Antibody variants against a CBS domain-containing protein

The target is a CBS domain-containing protein from Aeribacillus.

Target sequence: MKKVKEIMSTNCIFCTPLENVFEAAVKMKESNADAVLIVENDQLAGIITDRDLVTKGIAEKRPGSTKITDVMNGDVVTITPDASAEDAAEMLAAHHIHHLPVVEDGKVVGIITERCFT

Starting antibody Fv, numbered sequentially along each chain: VH: EVQLVQSGAEVKKPGASVKVSCKASGYTPTNPIDHWVRQAPGQGLEWIGGIVVRFSIPKYRQKFQGRVTMTADTSTSTVYMELSSLRSEDTAVYYCARQIYPKGRKSPSRYLDVWGQGTLVTVSS VL: DVQVTQSPSSLSASVGDRVTITCRSSQSLLDKHGINYLSWYLHKPGKAPQLLIYEASNRASGVPDRFSGSGSGTDFTLTISSLQPEDFATYYCMQGLSRPFTFGQGTKVEIK

The two are predicted to dock like this:
């Protein structure tokens, strides 16, 4: 039985809460990524996806200087590295999400996406 | 309204395999997890396994590991359970059941909301 | 594996009686967000099981309000406040804390 730590990606992109929506978008563009994790004091504070930038940013007429914390999902569903791959698949499906941060002791150690199940 | 419609009753000999289908009709929510539960004569309900349909990732109860295969065909909204190396104690009514997730929850919903009508599988020599 | 045990195994009651069925889990079913992963099902001969109560205390859609669930952690109760003739069935609790999901052995309720 595979564990999350065996299939997760460790290539994560980070912002701090002091950054804005424009800076998050630039990191997504430069890294060819569709999500950024917001970390403060080594603790996961939130996640923001390119869809969030469209639906919560642009569609709400918010400028690029908007605080990242005003657009991000601050109540992030996470999983531990010792959980099963089946539990991760269930959580992606159950929460209707495509990005599941892997957290150990409050610190981000990876991320699960659909590509992890191939 | 989601309905789960299962394939018909089967009679098999020991050592054979059976493949039971479960087709969702009506409203089909996104990201279902479909489960299989059986009841042998005079026995209670027994969970066999489940499949996360979106990713086609199954999980089986250990006693069935190696004998059971669960698959999903999203183009037909149908899931399948195949049980091999049948024994007389596999005689049971087999149910599919669906776990459906409302959006916006921090905890998963882990209960079986919608059930199929059941498929009797009889294993006799 | 998490085990759940029901009590009693069977009972006989009259229409209008209050019926109580208990379910005890080998581990706490309460998660960090306050959700109890316990559900109750009704199963009549020749029919599919039917969800009655989810997450210990929430009635499923279309379930009469005479059915209620209570409890938290390891001890749970299904109550039928005024038994009706259609309530003749076997009742099961199920834990959903972890796979494999496991059912109690069932409680057969017979109507006099």
């Amino acid at each position: 039985m595979k564990k999350v730590k065996e299939i997760m990606s460790t290539n994560c992109i980070f912002c701090t809460p002091l950054e804005n929506v424009f800076e998050a978008a630039v990191k997504m563009k430069e890294s060819n990524a569709d999500a950024v994790l917001i970390v403060e004091n080594d603790q996961l504070a939130g996640i923001i996806t390119d869809r969030d930038l469209v639906t919560k940013g642009i569609a709400e007429k918010r400028p690029g200087s908007t605080k990242i914390t005003d657009v991000m999902n601050g109540d992030v569903v996470t999983i531990t590295p010792d959980a099963s791959a089946e539990d991760a698949a269930e959580m992606l499906a159950a929460h209707h999400i495509h990005h599941l941060p892997v957290v150990e002791d409050g610190k981000v150690v990876g991320i699960i996406t659909e590509r992890c199940f191939t | 309204e989601v309905q789960l419609v299962q394939s018909g009753a089967e009679v098999k000999k020991p050592g054979a395999s059976v493949k039971v289908s479960c087709k969702a009709s009506g409203y089909t929510p996104t990201n279902p997890i479909d489960h299989w539960v059986r009841q042998a004569p005079g026995q209670g309900l027994e969970w066999i396994g489940g499949i996360v349909v979106r990713f086609s990732i199954p999980k089986y109860r250990q006693k069935f590991q190696g004998r059971v295969t669960m698959t999903a065909d999203t183009s037909t909204s149908t899931v399948y359970m195949e049980l091999s190396s049948l024994r007389s104690e596999d005689t049971a009514v087999y149910y599919c059941a669906r776990q459906i997730y409302p959006k916006g929850r921090k905890s998963p919903s882990r209960y079986l909301d919608v059930w199929g009508q059941g498929t009797l599988v009889t294993v006799s020599s | 594996d998490v085990q759940v045990t029901q009590s009693p195994s069977s009972l006989s009651a009259s229409v209008g009686d209050r019926v109580t069925i208990t379910c005890r889990s080998s581990q706490s079913l309460l998660d960090k967000h306050g959700i109890n992963y316990l559900s109750w099902y009704l199963h009549k001969p020749g029919k599919a099981p039917q969800l009655l109560i989810y997450e210990a205390s929430n009635r499923a859609s279309g379930v009469p309000d005479r059915f209620s669930g209570s409890g938290s952690g390891t001890d749970f109760t299904l109550t039928i406040s005024s038994l009706q003739p259609e309530d003749f069935a076997t009742y099961y609790c199920m834990q959903g804390l972890s796979r494999p999901f496991t059912f109690g052995q069932g409680t057969k309720v017979e109507i006099k």

Every structure and binding outcome here comes from prediction, and none has been measured.

Is the substitution VH Y101→F worth making? In the starting design, this CDR-H3 tyrosine hydrogen-bonds to target E90, rests against E90 and A94, and has a backbone hydrogen bond with H96. Probably, yes: a gain in binding is predicted, and the mutant becomes the current lead. Phenylalanine gives up the bond to target E90 but lies against A93 and A94 and keeps the H96 bond, while VH P108 also reaches target A94. Although a few contacts lapse elsewhere, the alanine methyl groups on this helix may suit a ring without a hydroxyl.

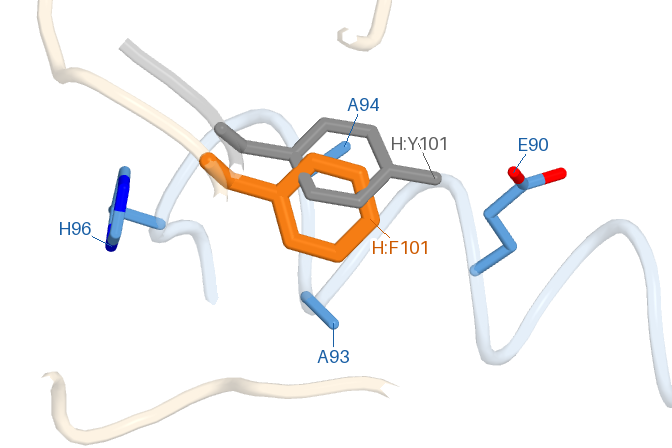
VH Y101→F, with the old side chain in gray, the new one in orange, and target E90, A93, A94 and H96 in blue. Throughout, dashed lines are the polar contacts of just the one model drawn; some don't hold up in repeat predictions, and the text doesn't count them.

With VH K106→N, does the binder become less sticky? The lysine, also in CDR-H3, forms a salt bridge with target D75. No, it is predicted to be about equally sticky, and the current lead stays. Asparagine only grazes target D75 and H95, while VL R99 gains a salt bridge with target E90. The lysine's bridge may be worth little, or the shifts elsewhere may make up for it.

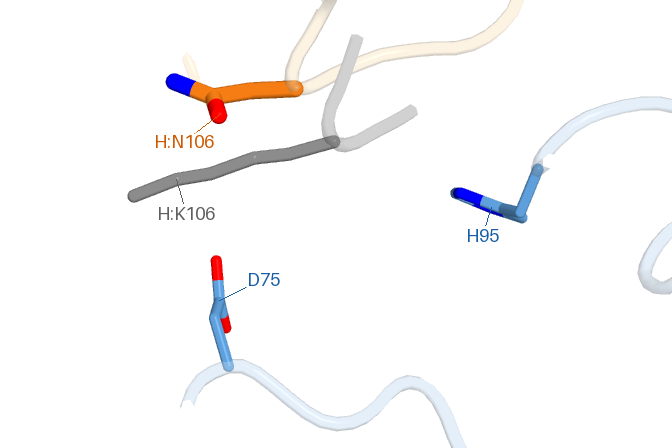
VH K106→N beside target D75 and H95.

Would you rate VH F101→A as positive, negative or null for affinity? The ring covers target A93 and A94, and the residue has a backbone bond with H96. Negative, the prediction says, so phenylalanine stays. Alanine keeps that bond and still touches target A94, but it misses A93, and VH P108 loses its contact with target A94. A methyl group is probably too small to cover this patch.

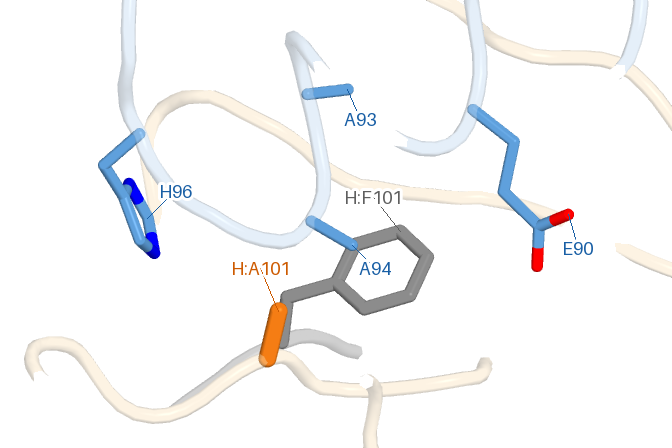
VH F101→A with target E90, A93, A94 and H96.

What about VH R110→Y, where a CDR-H3 arginine makes a salt bridge with target E90: is that worth it? Not for binding, as no change is expected, and the arginine is retained. Tyrosine only brushes target E90 and A94. Several other contacts rearrange, with VH K59 replacing VL R99 as the partner of target D87, and VH V52 meeting target E90. These adjustments may offset the lost bridge.

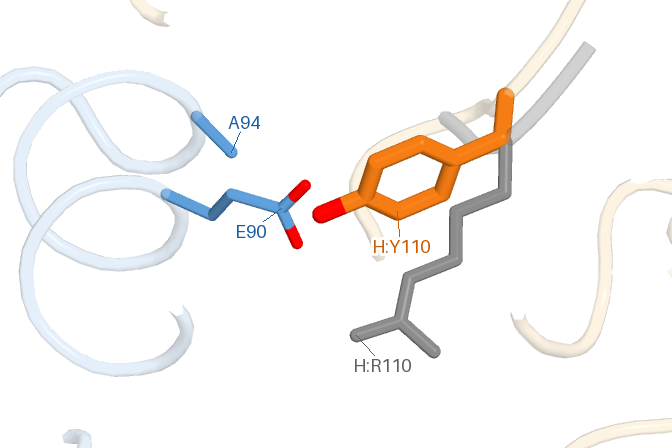
VH R110→Y near target E90 and A94.

Does VH V52→M loosen the binder's hold? This CDR-H2 valine sits against target A89. Yes, the modelled hold is weaker, and the mutant is set aside. Methionine reaches both A89 and A93 on the target, but two hydrogen bonds disappear, from VH N31 to target H96 and from VH R54 to the backbone of target L92. The longer side chain seems to gain its extra contact by nudging its neighbours out of place.

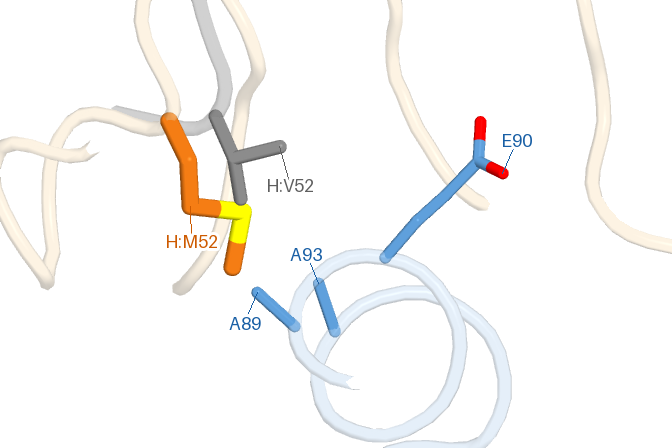
VH V52→M with target A89, E90 and A93.

Positive, negative or null: where does VH I57→V fall? The isoleucine, in CDR-H2, leans on target E86 and F117. Most likely positive for predicted affinity, and this mutant takes over as the current lead. Valine keeps both contacts and adds target A89, while VL R99 forms a salt bridge with target E90. Trimming one carbon may let the loop settle more snugly against the helix.

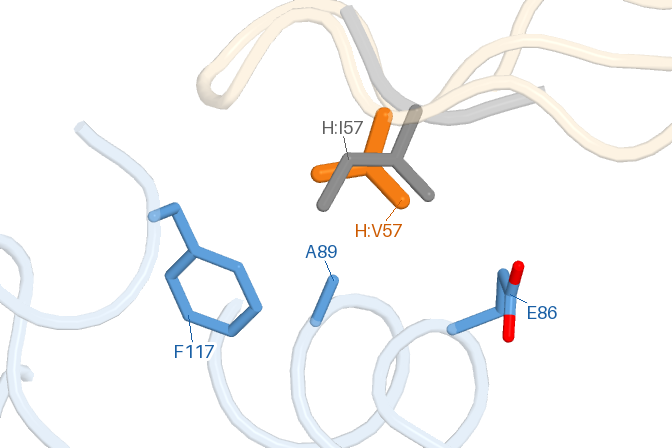
VH I57→V among target E86, A89 and F117.

Is a charge reversal, VH R105→E, worth making? This CDR-H3 arginine has only a glancing side-chain contact with target H95. Not for binding, which is computed to stay about level, so the current lead is unchanged. Glutamate skims target H95 just as lightly, and no other contact changes. The charge here probably lies too far from the target to matter.

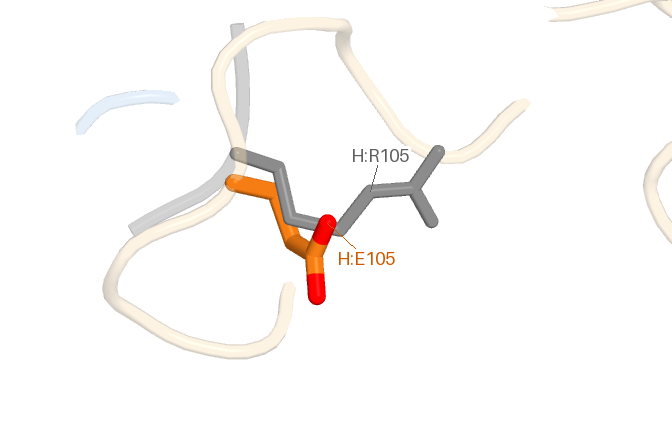
VH R105→E, with no target residue close enough to be drawn.

Does the binder lose stickiness with VH F55→K? The CDR-H2 phenylalanine nestles among target A89, L92, E114 and F117. Yes, it is predicted to be far less sticky, and the substitution is dropped. Lysine touches target E114 and forms a salt bridge with it, but abandons the other three residues. VH N31 also loses its hydrogen bonds, and VH R54 its bond to the backbone of target L92. A new charge pair apparently cannot repay the cost of uncovering a largely hydrophobic patch.

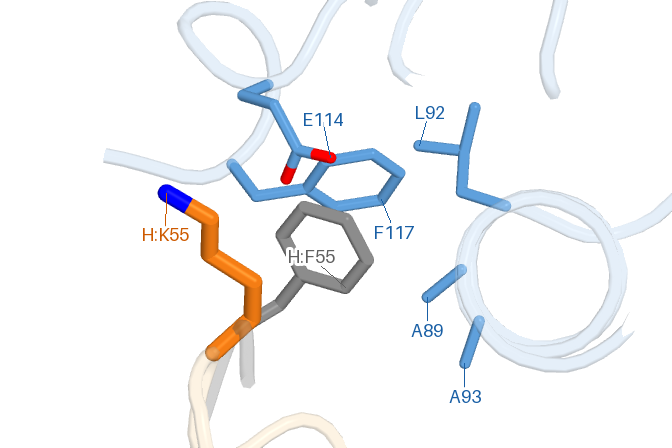
VH F55→K with target A89, L92, A93, E114 and F117.

How would you rate VH F101→Y, which restores the starting residue now that VH V57 is in place? Phenylalanine lies on target A93 and A94 and has its backbone bond with H96. Strongly negative for computed affinity, so phenylalanine remains. This time tyrosine touches target A94 and H95 and hydrogen-bonds to H95, losing the A93 contact and the H96 bond. In both backgrounds the hydroxyl finds a polar partner, and in doing so it may draw the ring away from target A93.

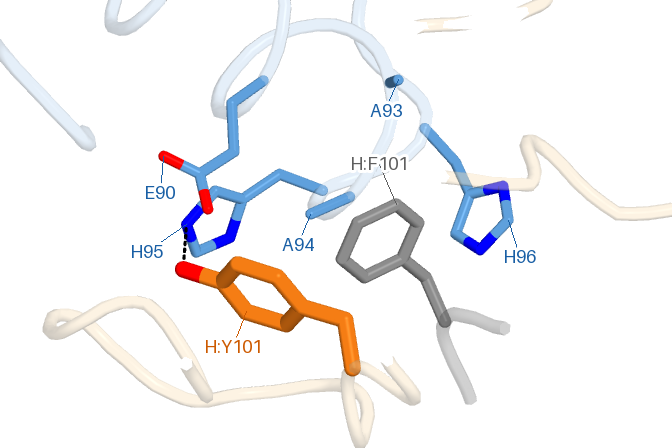
VH F101→Y with target E90, A93, A94, H95 and H96.

Is VH P32→H worthwhile, at a CDR-H1 proline that makes no lasting contact with the target? Probably, yes. Binding is predicted to improve, and the mutant is the new current lead. Histidine makes no lasting contact either, and the only change is that VH N31 loses its hydrogen bond to the backbone of target A93. The contacts do not explain the gain, though replacing a proline could let the loop adopt a more comfortable shape.

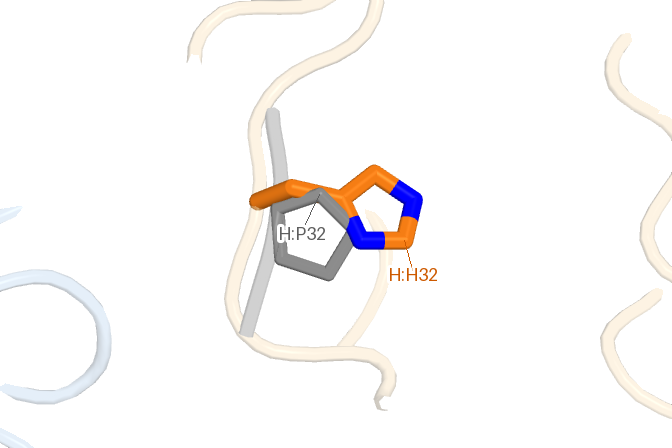
VH P32→H, with no target residue near enough to appear.

Next door, does VH N31→I make the binder less sticky? The asparagine touches target A93 and H96 and hydrogen-bonds to H96. Yes, much less sticky in the prediction, and asparagine is kept. Isoleucine still touches both residues, but its side chain cannot make the hydrogen bond, and the backbone bond between VH R105 and target H95 goes too. This position seems to need a well-placed polar group.

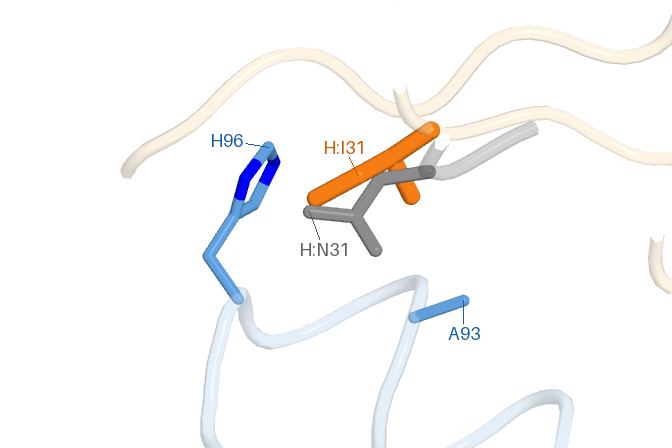
VH N31→I beside target A93 and H96.

Then is VH N31→Y positive, negative or null? It replaces the same asparagine, with its contact to target A93 and its bond to H96. Most likely negative, with a large predicted loss of affinity, so the current lead stands. Tyrosine also touches both residues without bonding to target H96, presumably because its hydroxyl sits too far out. Two quite different side chains lose the same hydrogen bond, which points to that bond as the likely cause.

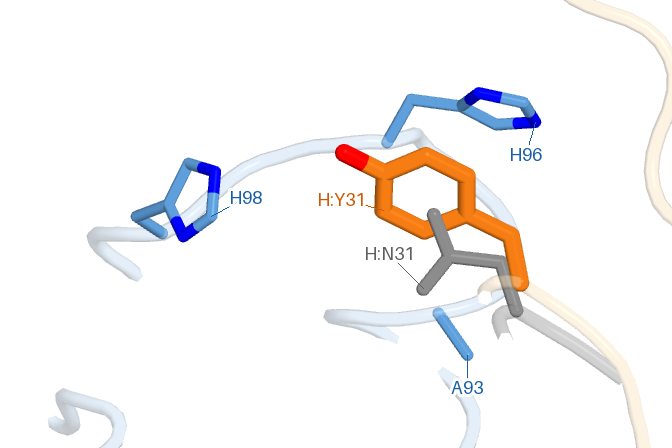
VH N31→Y with target A93, H96 and H98.

Would VH Q99→R be worth it, given that this CDR-H3 glutamine hydrogen-bonds to target E90? Not for binding: no real change is expected, and glutamine stays. Arginine turns the hydrogen bond into a salt bridge, but VH F101 loses contact with target E90 and A93. What the charge gains, the extra bulk may take away by disturbing the nearby ring.

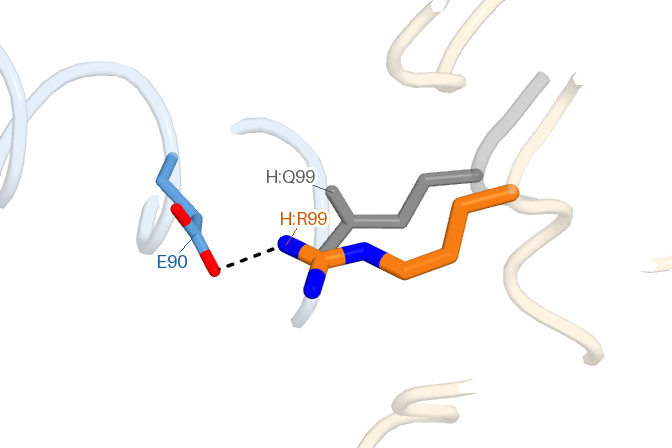
VH Q99→R beside target E90.

Does the grip weaken with VH I33→N? This CDR-H1 isoleucine presses against target E90. Yes, a weaker grip is predicted, and the mutant is not carried forward. Asparagine hardly reaches target E90, although VH V52 now touches that residue and VH R54 meets target A93. Glutamate has a hydrocarbon stem beneath its charge, and isoleucine probably covers it better than a small polar side chain can.

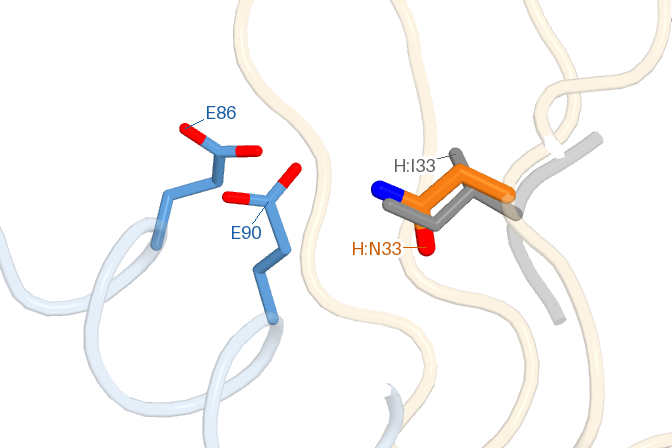
VH I33→N near target E86 and E90.

What rating does VH P29→D deserve: positive, negative or null? This CDR-H1 proline has no persistent contact with the target. Positive, going by computed affinity, and the mutant becomes the current lead. Aspartate comes just within reach of target H96, and the other contacts are unchanged. So faint a touch explains little. A change in loop flexibility or a weak attraction to the histidine is possible.

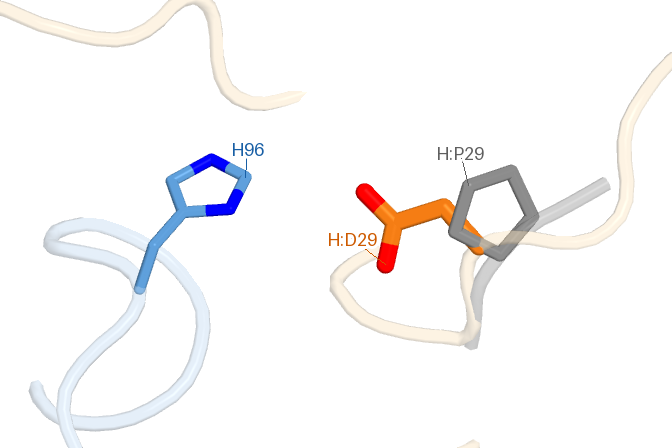
VH P29→D near target H96.

Is there anything to gain from VH K103→R, where a CDR-H3 lysine lies along target H96? Not for binding, which is expected to be much the same, so lysine stays. Arginine lies along the same histidine, and nothing else changes. Either long, positively charged side chain appears able to supply this contact.

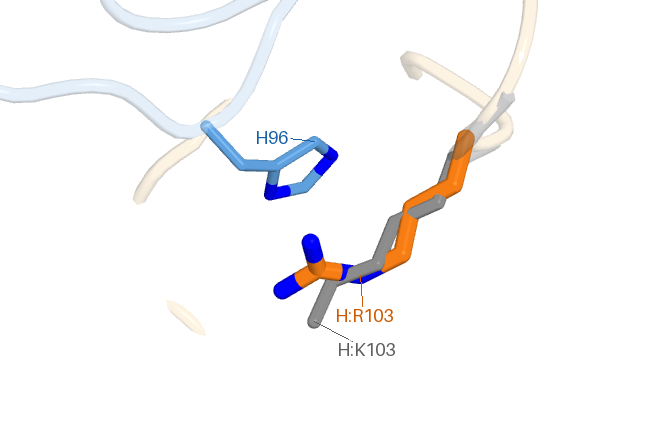
VH K103→R beside target H96.

Does a larger ring, VH F55→W, leave the binder less sticky? Phenylalanine still sits among target A89, L92, E114 and F117. Yes, less sticky as modelled, and phenylalanine is retained. Tryptophan keeps all those contacts, adds target A93 and hydrogen-bonds to E114. Its neighbour VH R54, however, loses its bonds to the backbone of target L92 and I97 and its salt bridge with E114. The bigger ring probably crowds the arginine, though its predicted cost is less than that of lysine, which leaves the hydrophobic patch uncovered.

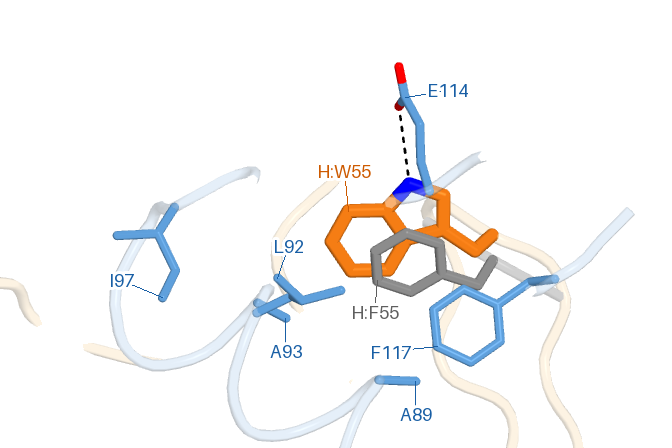
VH F55→W with target A89, L92, A93, I97, E114 and F117.

The best design of the series carries VH Y101→F, I57→V, P32→H and P29→D. It is predicted to bind far better than the start, and its interface is modelled with confidence.

Final design: VH: EVQLVQSGAEVKKPGASVKVSCKASGYTDTNHIDHWVRQAPGQGLEWIGGIVVRFSVPKYRQKFQGRVTMTADTSTSTVYMELSSLRSEDTAVYYCARQIFPKGRKSPSRYLDVWGQGTLVTVSS VL: DVQVTQSPSSLSASVGDRVTITCRSSQSLLDKHGINYLSWYLHKPGKAPQLLIYEASNRASGVPDRFSGSGSGTDFTLTISSLQPEDFATYYCMQGLSRPFTFGQGTKVEIK

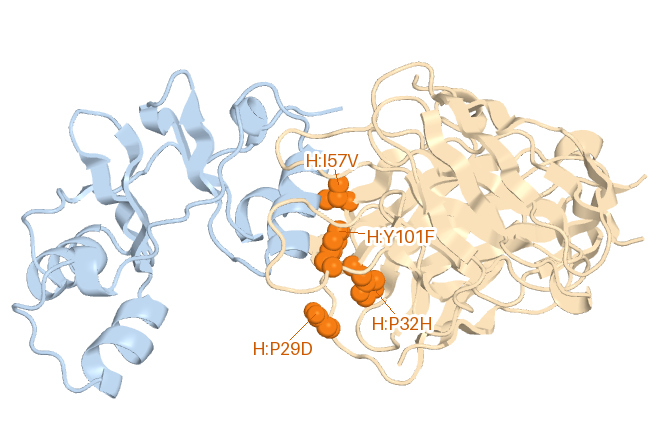
The whole final complex, with the target in pale blue, the binder in pale orange, and the side chains that differ from the start as orange spheres.

So what does this target want from a binder? The predictions favor nonpolar side chains of closely matched size on its helical surface. Phenylalanine at VH 55 covers target A89, L92, E114 and F117, and phenylalanine at VH 101 covers target E90, A93 and A94. Valines at VH 52 and 57 fit against target A89, and isoleucine at VH 33 rests on target E90.

Around these, the predictions favor well-placed polar groups. VH N31 hydrogen-bonds to target H96. VH R54, never itself substituted, engages target H98, E114 and the backbone of L92 and I97. VH Q99, VH R110 and VL R99 surround target E90, although the single substitutions at VH 99 and 110 make little predicted difference, as do those at VH 103, 105 and 106. Aspartate at VH 29 and histidine at VH 32 are preferred to proline, for reasons the contacts leave open.

The predictions argue against lysine at VH 55, tyrosine or alanine at VH 101, asparagine at VH 33, and giving up the hydrogen bond between VH N31 and target H96. They also disfavor extra bulk at VH 52 and 55, where a side chain can touch more of the target while its neighbours lose their bonds.